# Reshaping a nanobody against a YbgC/FadM thioesterase

The target is an acyl-CoA thioesterase of the YbgC/FadM family from Alphaproteobacteria, or possibly one domain of it. The site lies where an N-terminal loop and strand meet two helices, and it mixes hydrophobic side chains with acidic and polar ones. Every structure and outcome here is computed, and none comes from an assay.

Target sequence: MEADAEAGQRGREEHAFPVRIYYEDTDAGGIVYHAAYLRFAERARTELLRQLGYSNRCIAFAVVDCTVRYRRPARLDDALEVRTRPVEVGGATLSLAQSIWRAGELLVTLRIRIASLGDNGRPRRLPARLRHDFAQLQGEMGEG

The starting binder, a 112-residue nanobody: EVQLVESGGGLVQAGGSLRLSCVASGITLNRYNYAWYRQPPGNERDWVATILGSIIRYADSVKGRFTVSRDNAKNTLYLQMNSLEPEDTATYYCWDGGNQIWGQGTLVTVSS

This is the structural model for those sequences.
Amino acid sequence: MEADAEAGQRGREEHAFPVRIYYEDTDAGGIVYHAAYLRFAERARTELLRQLGYSNRCIAFAVVDCTVRYRRPARLDDALEVRTRPVEVGGATLSLAQSIWRAGELLVTLRIRIASLGDNGRPRRLPARLRHDFAQLQGEMGEG
Amino acid sequence: EVQLVESGGGLVQAGGSLRLSCVASGITLNRYNYAWYRQPPGNERDWVATILGSIIRYADSVKGRFTVSRDNAKNTLYLQMNSLEPEDTATYYCWDGGNQIWGQGTLVTVSS
């Protein structure tokens, strides 16, 4: 409860990406399918990178691991906000905390680690500029 | 209902300056997720600058010459463009990343 409130306060300075829920996002039970949240989170990360000047053509990423906690469901027509902040910047990997909100209500949290890929599909070192950008964001958005 | 309106474009001599404004209506600029883009004639839309919270980032081609800022009281974003070059000729768009809304664009023409 307190942790959720503090995450909400820090979320005001996090990267924010809006998502509207459509029928295709819901399952037979009328709620958003659990895997859909992973797609929303991925779109948010993509937009963050694009806004910082890194396109898919310049840097390819793969998910190394992901932990998701489903707290409350989203439903058709919900307007959601995906918030993203970095929690660890490694040599070849970037760890992010993402959260998905409906207004002031926390629905889903994710911890995700992504790796920069070389042309051969194996991990490669993150560009120095990218590492510096995410380290700066980490300092400004707080630590996970 | 929700819109972004750019202004301040026009014809300017190389080496000159322009200040672009982007006024938001129907939304509040407190989401921290904004950018400027430009589209040169016959080309794709290129990223120019981003405001993300207190982080401000610029494309290498404009760094040191362009400055972004915002005035929350006036619900307005600004792009100050100095030392303009003919290569800066483009239609400039502001973008609200939180609402994913584009402005209509304002044309900047830099003559040599």
């Amino acid at each position: 409860m307190e942790a959720d409130a503090e995450a909400g306060q820090r979320g005001r300075e996090e990267h924010a990406f809006p998502v509207r829920i459509y029928y295709e996002d819901t399952d037979a039970g009328g709620i958003v399918y659990h895997a859909a949240y992973l797609r929303f989170a991925e779109r948010a990360r993509t937009e963050l990178l694009r806004q910082l000047g890194y396109s898919n053509r310049c840097i390819a990423f793969a998910v190394v691991d992901c932990t998701v906690r489903y707290r409350r469901p989203a439903r058709l027509d919900d307007a959601l906000e995906v918030r993203t902040r970095p929690v660890e910047v490694g040599g070849a990997t970037l760890s992010l905390a993402q959260s998905i909100w409906r207004a002031g209500e926390l629905l889903v949290t994710l911890r995700i680690r992504i790796a920069s890929l070389g042309d051969n599909g194996r991990p490669r070192r993150l560009p120095a500029r990218l590492r510096h950008d995410f380290a700066q964001l980490q300092g400004e958005m707080g630590e996970g | 209902e929700v819109q972004l309106v750019e202004s301040g474009g026009g014809l300017v001599q190389a080496g000159g300056s322009l200040r672009l404004s982007c006024v938001a209506s129907g939304i509040t600029l407190n989401r921290y997720n904004y950018a400027w883009y430009r589209q040169p004639p016959g080309n794709e839309r290129d990223w120019v600058a981003t405001i993300l919270g207190s982080i401000i980032r610029y494309a290498d081609s404009v760094k040191g010459r362009f400055t972004v800022s915002r005035d929350n009281a006036k619900n307005t974003l600004y792009l100050q463009m100095n030392s303009l070059e003919p290569e800066d000729t483009a239609t400039y768009y502001c973008w609200d990343g939180g609402n994913q809304i584009w402005g209509q664009g304002t044309l900047v023409t830099v003559s040599s």

Numbering runs sequentially along each chain and follows no antibody scheme. Each round mutates the best design so far and is judged against it.

## Round 1: I55N

Binder I55, in CDR2, rests against target Q136 and L137. With I55N in place, the target is predicted to be engaged less well than by the starting design. No reliable pose emerges, but an amide is probably a poor substitute for hydrocarbon next to a leucine.

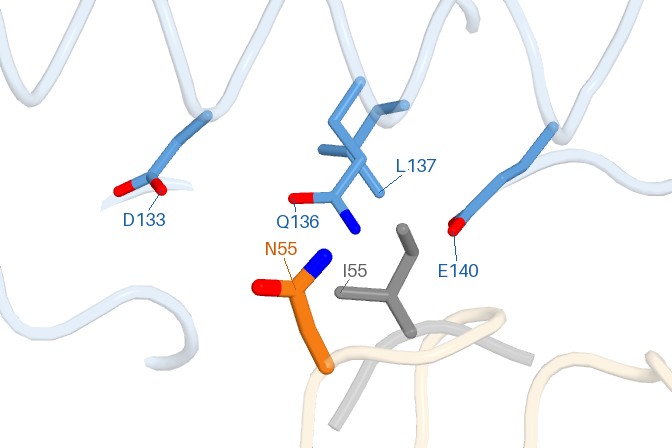
I55N beside target D133, Q136, L137 and E140, with the old side chain gray, the new one orange and target residues blue. Dashes in these pictures mark polar contacts in a single prediction; the text goes by what most predictions agree on, which may be fewer bonds.

## Round 2: S54D

Binder S54, also in CDR2, hydrogen-bonds to target E140. Predicted affinity following S54D turns out lower, and the binder cannot be placed with confidence. Aspartate likely fails because it replaces a hydrogen-bond donor with a negative charge facing another.

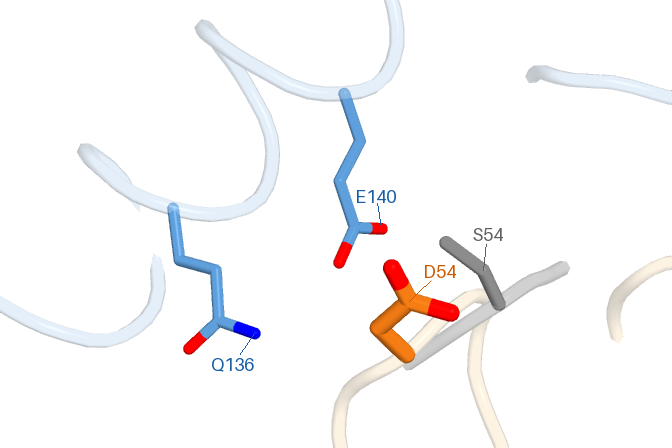
S54D with target Q136 and E140.

## Round 3: I55Y and R57Q

Binder I55 touches target Q136 and L137, while its CDR2 neighbor R57 forms a salt bridge with target D133 and a hydrogen bond with Q136. With I55Y and R57Q, the binder likely ranks below the starting design. The pose is uncertain, and either the added bulk or the lost charge could be responsible.

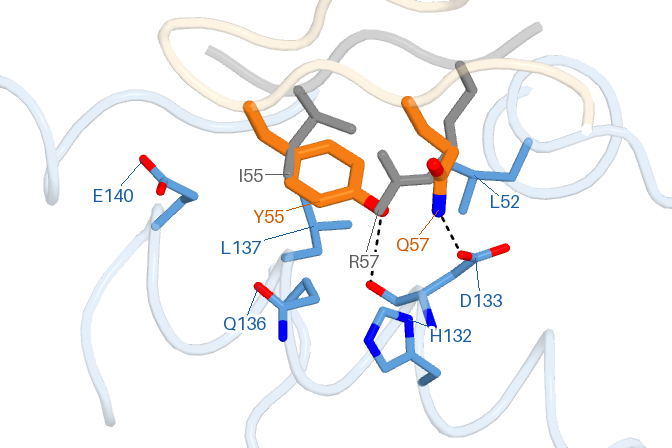
I55Y and R57Q near target L52, D133, Q136 and L137.

## Round 4: N33S and L52R

Binder N33, in CDR1, lies against target H15 and hydrogen-bonds to the backbone of A16; binder L52, in CDR2, contacts target L137. With N33S and L52R in place, modelled engagement is poorer, again without a dependable pose. Serine may be too short to reach the strand, and arginine brings charge to a hydrophobic contact, but the effects cannot be separated.

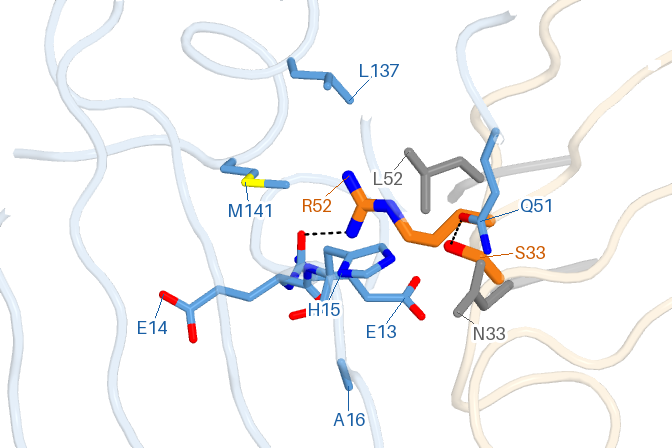
N33S and L52R near target H15, A16, Q51 and L137.

## Round 5: R57F

This mutation changes only binder R57, the partner of target D133 and Q136. Computed affinity following R57F comes out lower, and no trustworthy pose is found. Phenylalanine can make neither the salt bridge nor the hydrogen bond, which plausibly explains the loss.

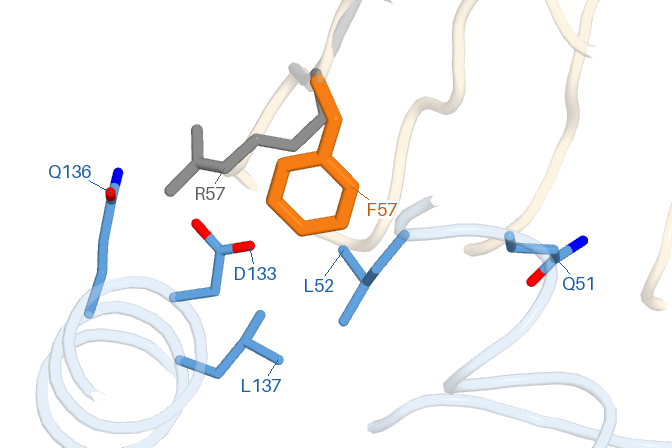
R57F, laid onto the earlier design's pose, near target L52, D133 and Q136.

## Round 6: N99R

Binder N99, in CDR3, only grazes target P18. With N99R, the binder likely ranks above the starting design, and the mutation is carried forward.

The contacts do not explain the gain. The arginine finds no steady partner, and the pose shifts, costing binder Y37 its hydrogen bond to target R50 and binder Q100 its contact with target F17. The contacts described from here on follow that shift.

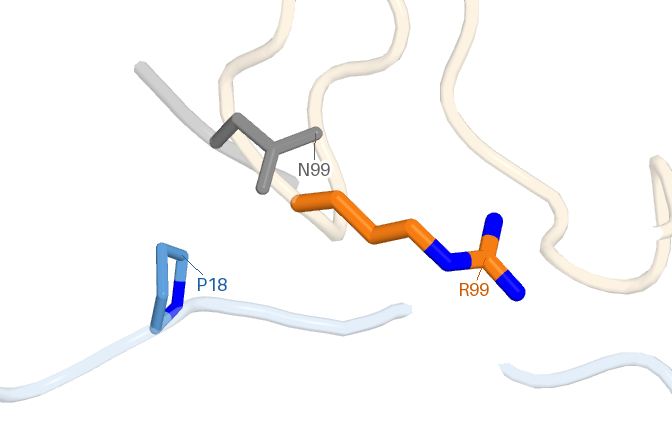
N99R near target P18.

## Round 7: I55V and G98A

Binder I55 now sits among target L52, D133, Q136 and L137, and G98 in CDR3 brushes target A16, P18 and E81. With I55V and G98A in place, the target is predicted to be engaged better than by the best design so far, and both are kept.

Valine retains the isoleucine's partners, and alanine settles against target A16. Binder S54 gains a backbone hydrogen bond to target Q136, and binder W95 gains contact with target Q51. Small nonpolar side chains may let both loops seat more closely, though neither mutation can be credited alone.

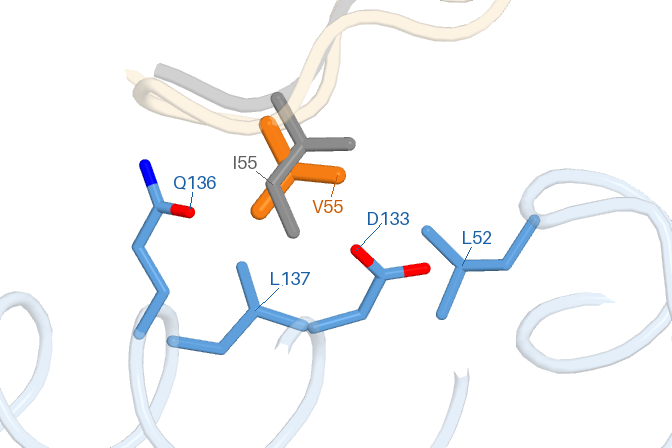
I55V among target L52, D133, Q136 and L137.

## Round 8: Q100E

Binder Q100, in CDR3, leans on target P18. Predicted affinity following Q100E is lower. Glutamate keeps that contact, so the contacts offer no explanation; a carboxylate may simply cost more to desolvate beside a proline.

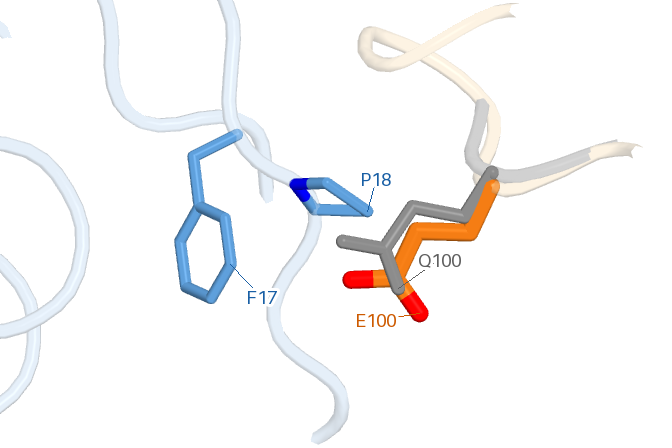
Q100E beside target F17 and P18.

## Round 9: N30H and S54D

Binder N30, in CDR1, skims target E13, while S54 hydrogen-bonds to target Q136 and E140 through both side chain and backbone. With N30H and S54D, the binder likely falls below the best design so far.

Histidine remains at the margin of E13. Aspartate keeps the backbone bonds but loses the side-chain ones and presses its charge against E140. Since S54D also lost on its own, it is the likelier cause.

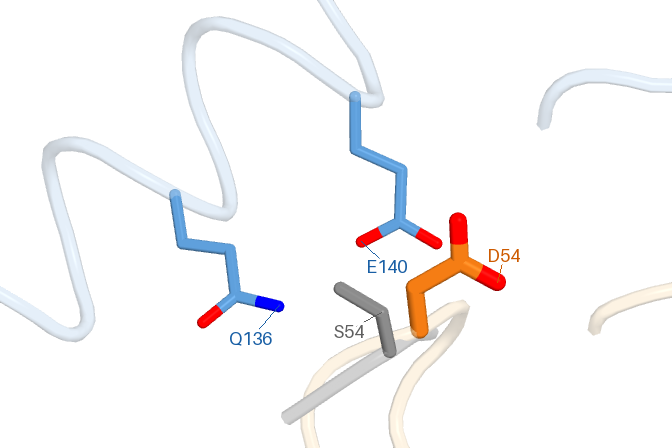
S54D beside target Q136 and E140.

## Round 10: R57W

Binder R57 now lies along target L52 and R129, hydrogen-bonding to the L52 backbone and pairing with D133, despite the like charge of R129. With R57W in place, predicted engagement is far worse, and no convincing pose remains. Together with R57F, this suggests that an aromatic ring cannot replace arginine's flexible, hydrogen-bonding side chain.

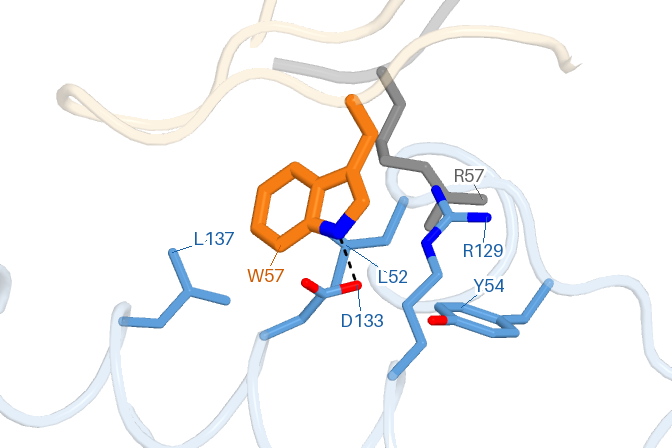
R57W near target L52, R129 and D133.

## Round 11: R31K and V55T

Binder R31, in CDR1, makes a salt bridge and a backbone hydrogen bond with target E13 and also bonds to the backbone of E140. Binder V55 nestles among target L52, D133, Q136 and L137. Computed affinity following R31K and V55T turns out lower.

Lysine merely grazes target R12, and threonine trades the valine's packing for a backbone hydrogen bond to E140. Binder S54 loses its bonds to Q136 and binder L52 parts from target L52, which new contacts by binder W47 and S54 apparently fail to offset. Either mutation could be responsible, although threonine echoes the poor showing of polar asparagine at 55.

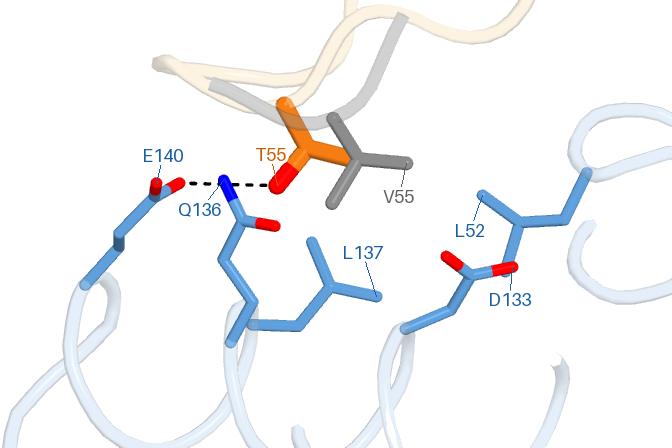
V55T near target L52, D133, Q136, L137 and E140.

## Round 12: R31H

Here binder R31, which links target E13 and E140, changes alone. With R31H, the binder likely ranks below the best design so far. Histidine still touches E13 and keeps the backbone bond, but the salt bridge and the link to E140 are gone. Arginine's reach and branched, charged tip seem to matter, which would fit the lysine result too.

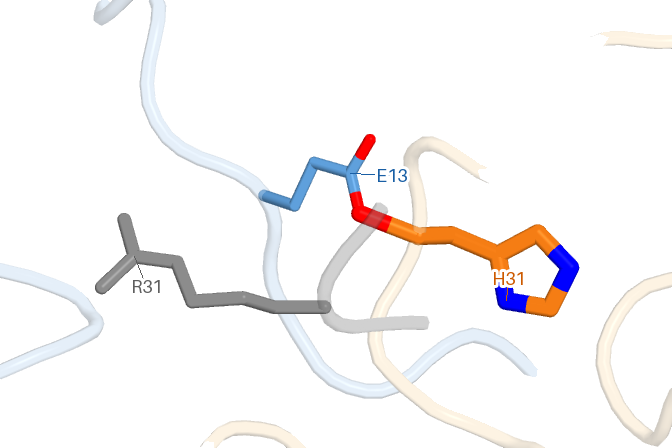
R31H beside target E13, with the old binder laid onto the new pose.

## Round 13: L52V

Binder L52 contacts target H15, L48, L52 and L137. With L52V in place, the model has the target engaged better, and this becomes the best design so far.

Valine keeps target L52 and L137 but gives up H15 and L48. Binder Y32 picks up H15, while binder T50 loses its hydrogen bond to the backbone of target Q51. The smaller side chain may leave room for CDR1 to close in while still covering the leucines.

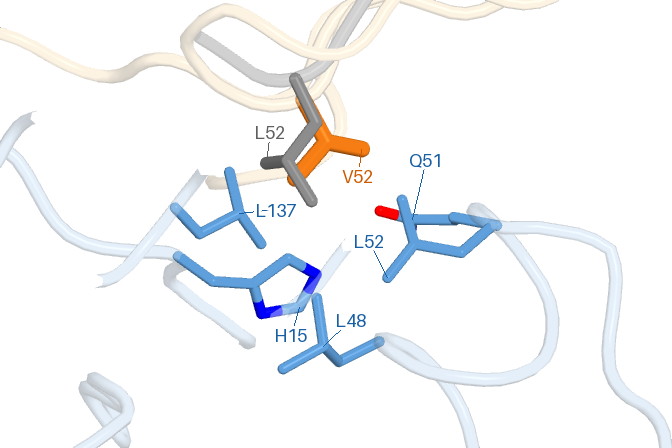
L52V near target H15, L48, L52 and L137.

## Round 14: G53K and S54Y

Binder G53 lightly touches target L137 and E140, and S54 hydrogen-bonds to Q136 and E140. Predicted affinity following G53K and S54Y is far lower. Lysine reaches L137, but tyrosine makes no lasting contact, so the serine's bonds all disappear. This turn probably has little room for bulk, or needs glycine's backbone freedom.

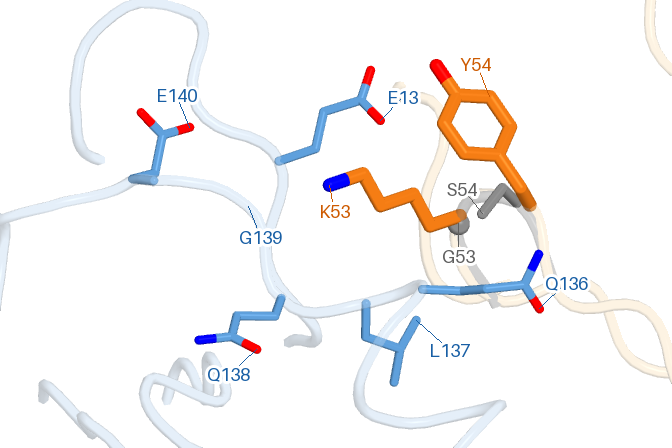
G53K and S54Y near target Q136, L137 and E140.

## Round 15: Y32H

Binder Y32, in CDR1, lies against target E13, E14, H15 and M141. With Y32H, the binder is expected to rank below the best design so far.

Histidine only skims E13 and E14. Binder R31, N33 and R57 gain contacts with target R83, Q51 and L52 respectively, but these seem not to compensate. The smaller, more polar ring likely fills the space poorly.

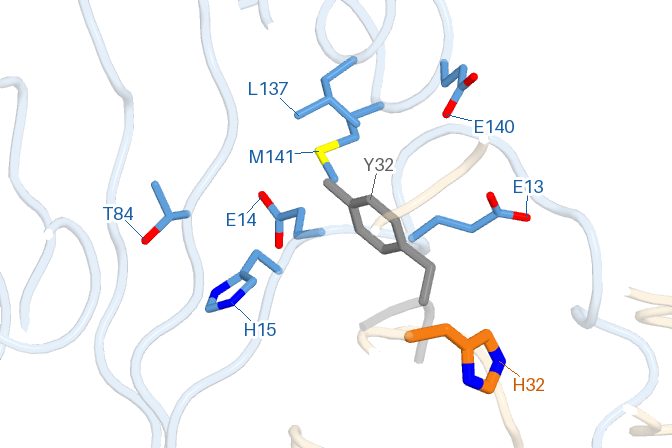
Y32H near target E13, E14, H15 and M141.

## Round 16: Y32K

The same tyrosine, set between target E13, E14, H15 and M141, now becomes lysine. With Y32K in place, predicted engagement is weaker.

Lysine turns toward target A16 and forms a salt bridge with E81, close to the like charge of R83, while binder R57 gains contact with target L52. The ion pair is apparently worth less than the ring packing it replaces.

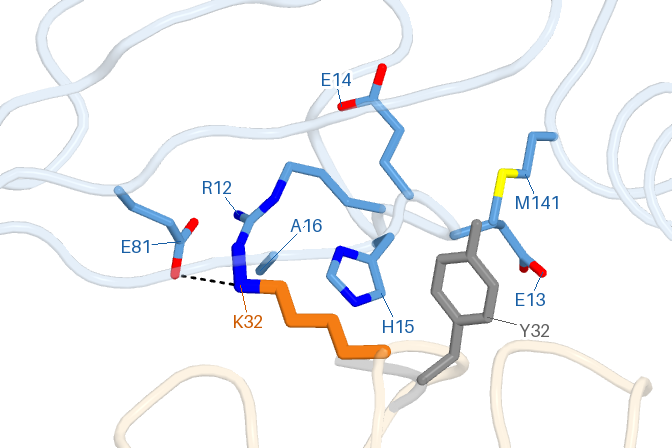
Y32K near target H15, A16, E81 and M141.

## Round 17: Y32F and I51V

Binder Y32 again starts against target E13, E14, H15 and M141, whereas I51 in CDR2 has no steady target contact. Predicted affinity following Y32F and I51V turns out higher, and both are kept.

Phenylalanine retains the tyrosine's partners and adds target L137 and E140, while V51 stays out of contact. Binder N30 and R31 gain hydrogen bonds involving target E13, E14 and E140, although binder S54 loses its backbone bond to Q136 and W95 leaves target Q51. Dropping the hydroxyl may let the ring sit deeper, but an indirect effect of I51V cannot be excluded.

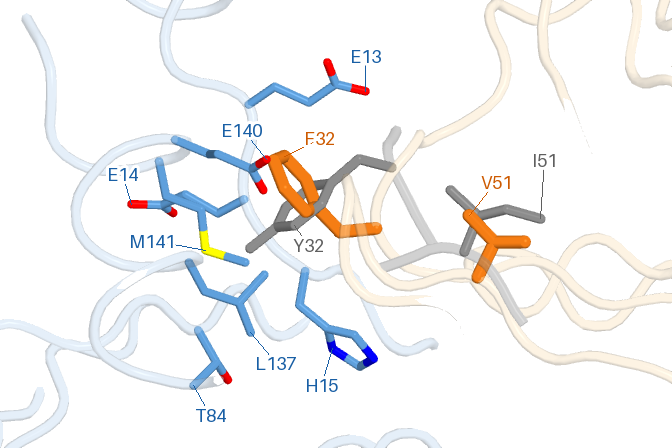
Y32F and I51V, with target E13, E14, H15, L137, E140 and M141.

## The final design

The best design overall carries Y32F, I51V, L52V, I55V, G98A and N99R. It is predicted to bind far better than the start, with a confidently modelled interface.

Final sequence: EVQLVESGGGLVQAGGSLRLSCVASGITLNRFNYAWYRQPPGNERDWVATVVGSVIRYADSVKGRFTVSRDNAKNTLYLQMNSLEPEDTATYYCWDGARQIWGQGTLVTVSS

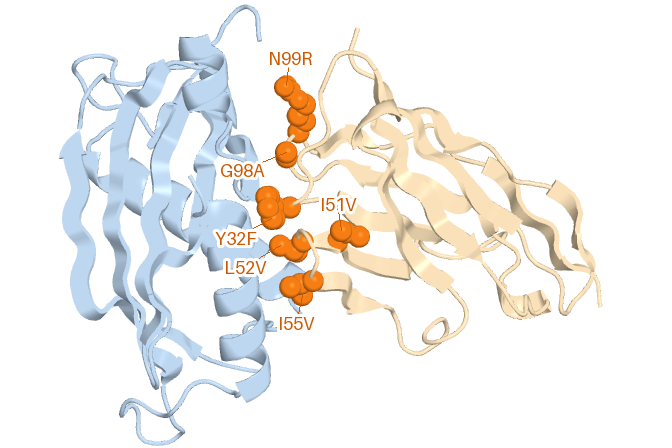
The final complex, with the target pale blue, the binder pale orange and side chains that differ from the start as orange spheres.

## What this target wants from a binder

The predictions favor a nonpolar center supplied by CDR1 and CDR2. Binder position 32 does best with a six-membered aromatic ring, finally phenylalanine, against target H15, L137 and M141. Positions 52 and 55 suit compact hydrophobic residues such as valine over target L52 and L137.

Around that center, the models favor keeping the polar anchors. Binder R31 links target E13 and E140, N33 hydrogen-bonds to H15, A16 and Q51, and S54, next to G53, bonds to Q136 and E140. Arginine also outperforms the replacements tried at 57, although in the final model it holds the backbone of target L52 and no longer pairs with D133. CDR3 contributes lightly, with A98 on target A16 and Q100 on P18; the benefit of R99 remains unexplained.

The predictions argue against acidic residues at binder positions 54 and 100, polar or charged ones at 32 and 55, and aromatic rings at 57. They also disfavor arginine at 52 and bulk across 53 and 54, though those were tried only in paired mutations.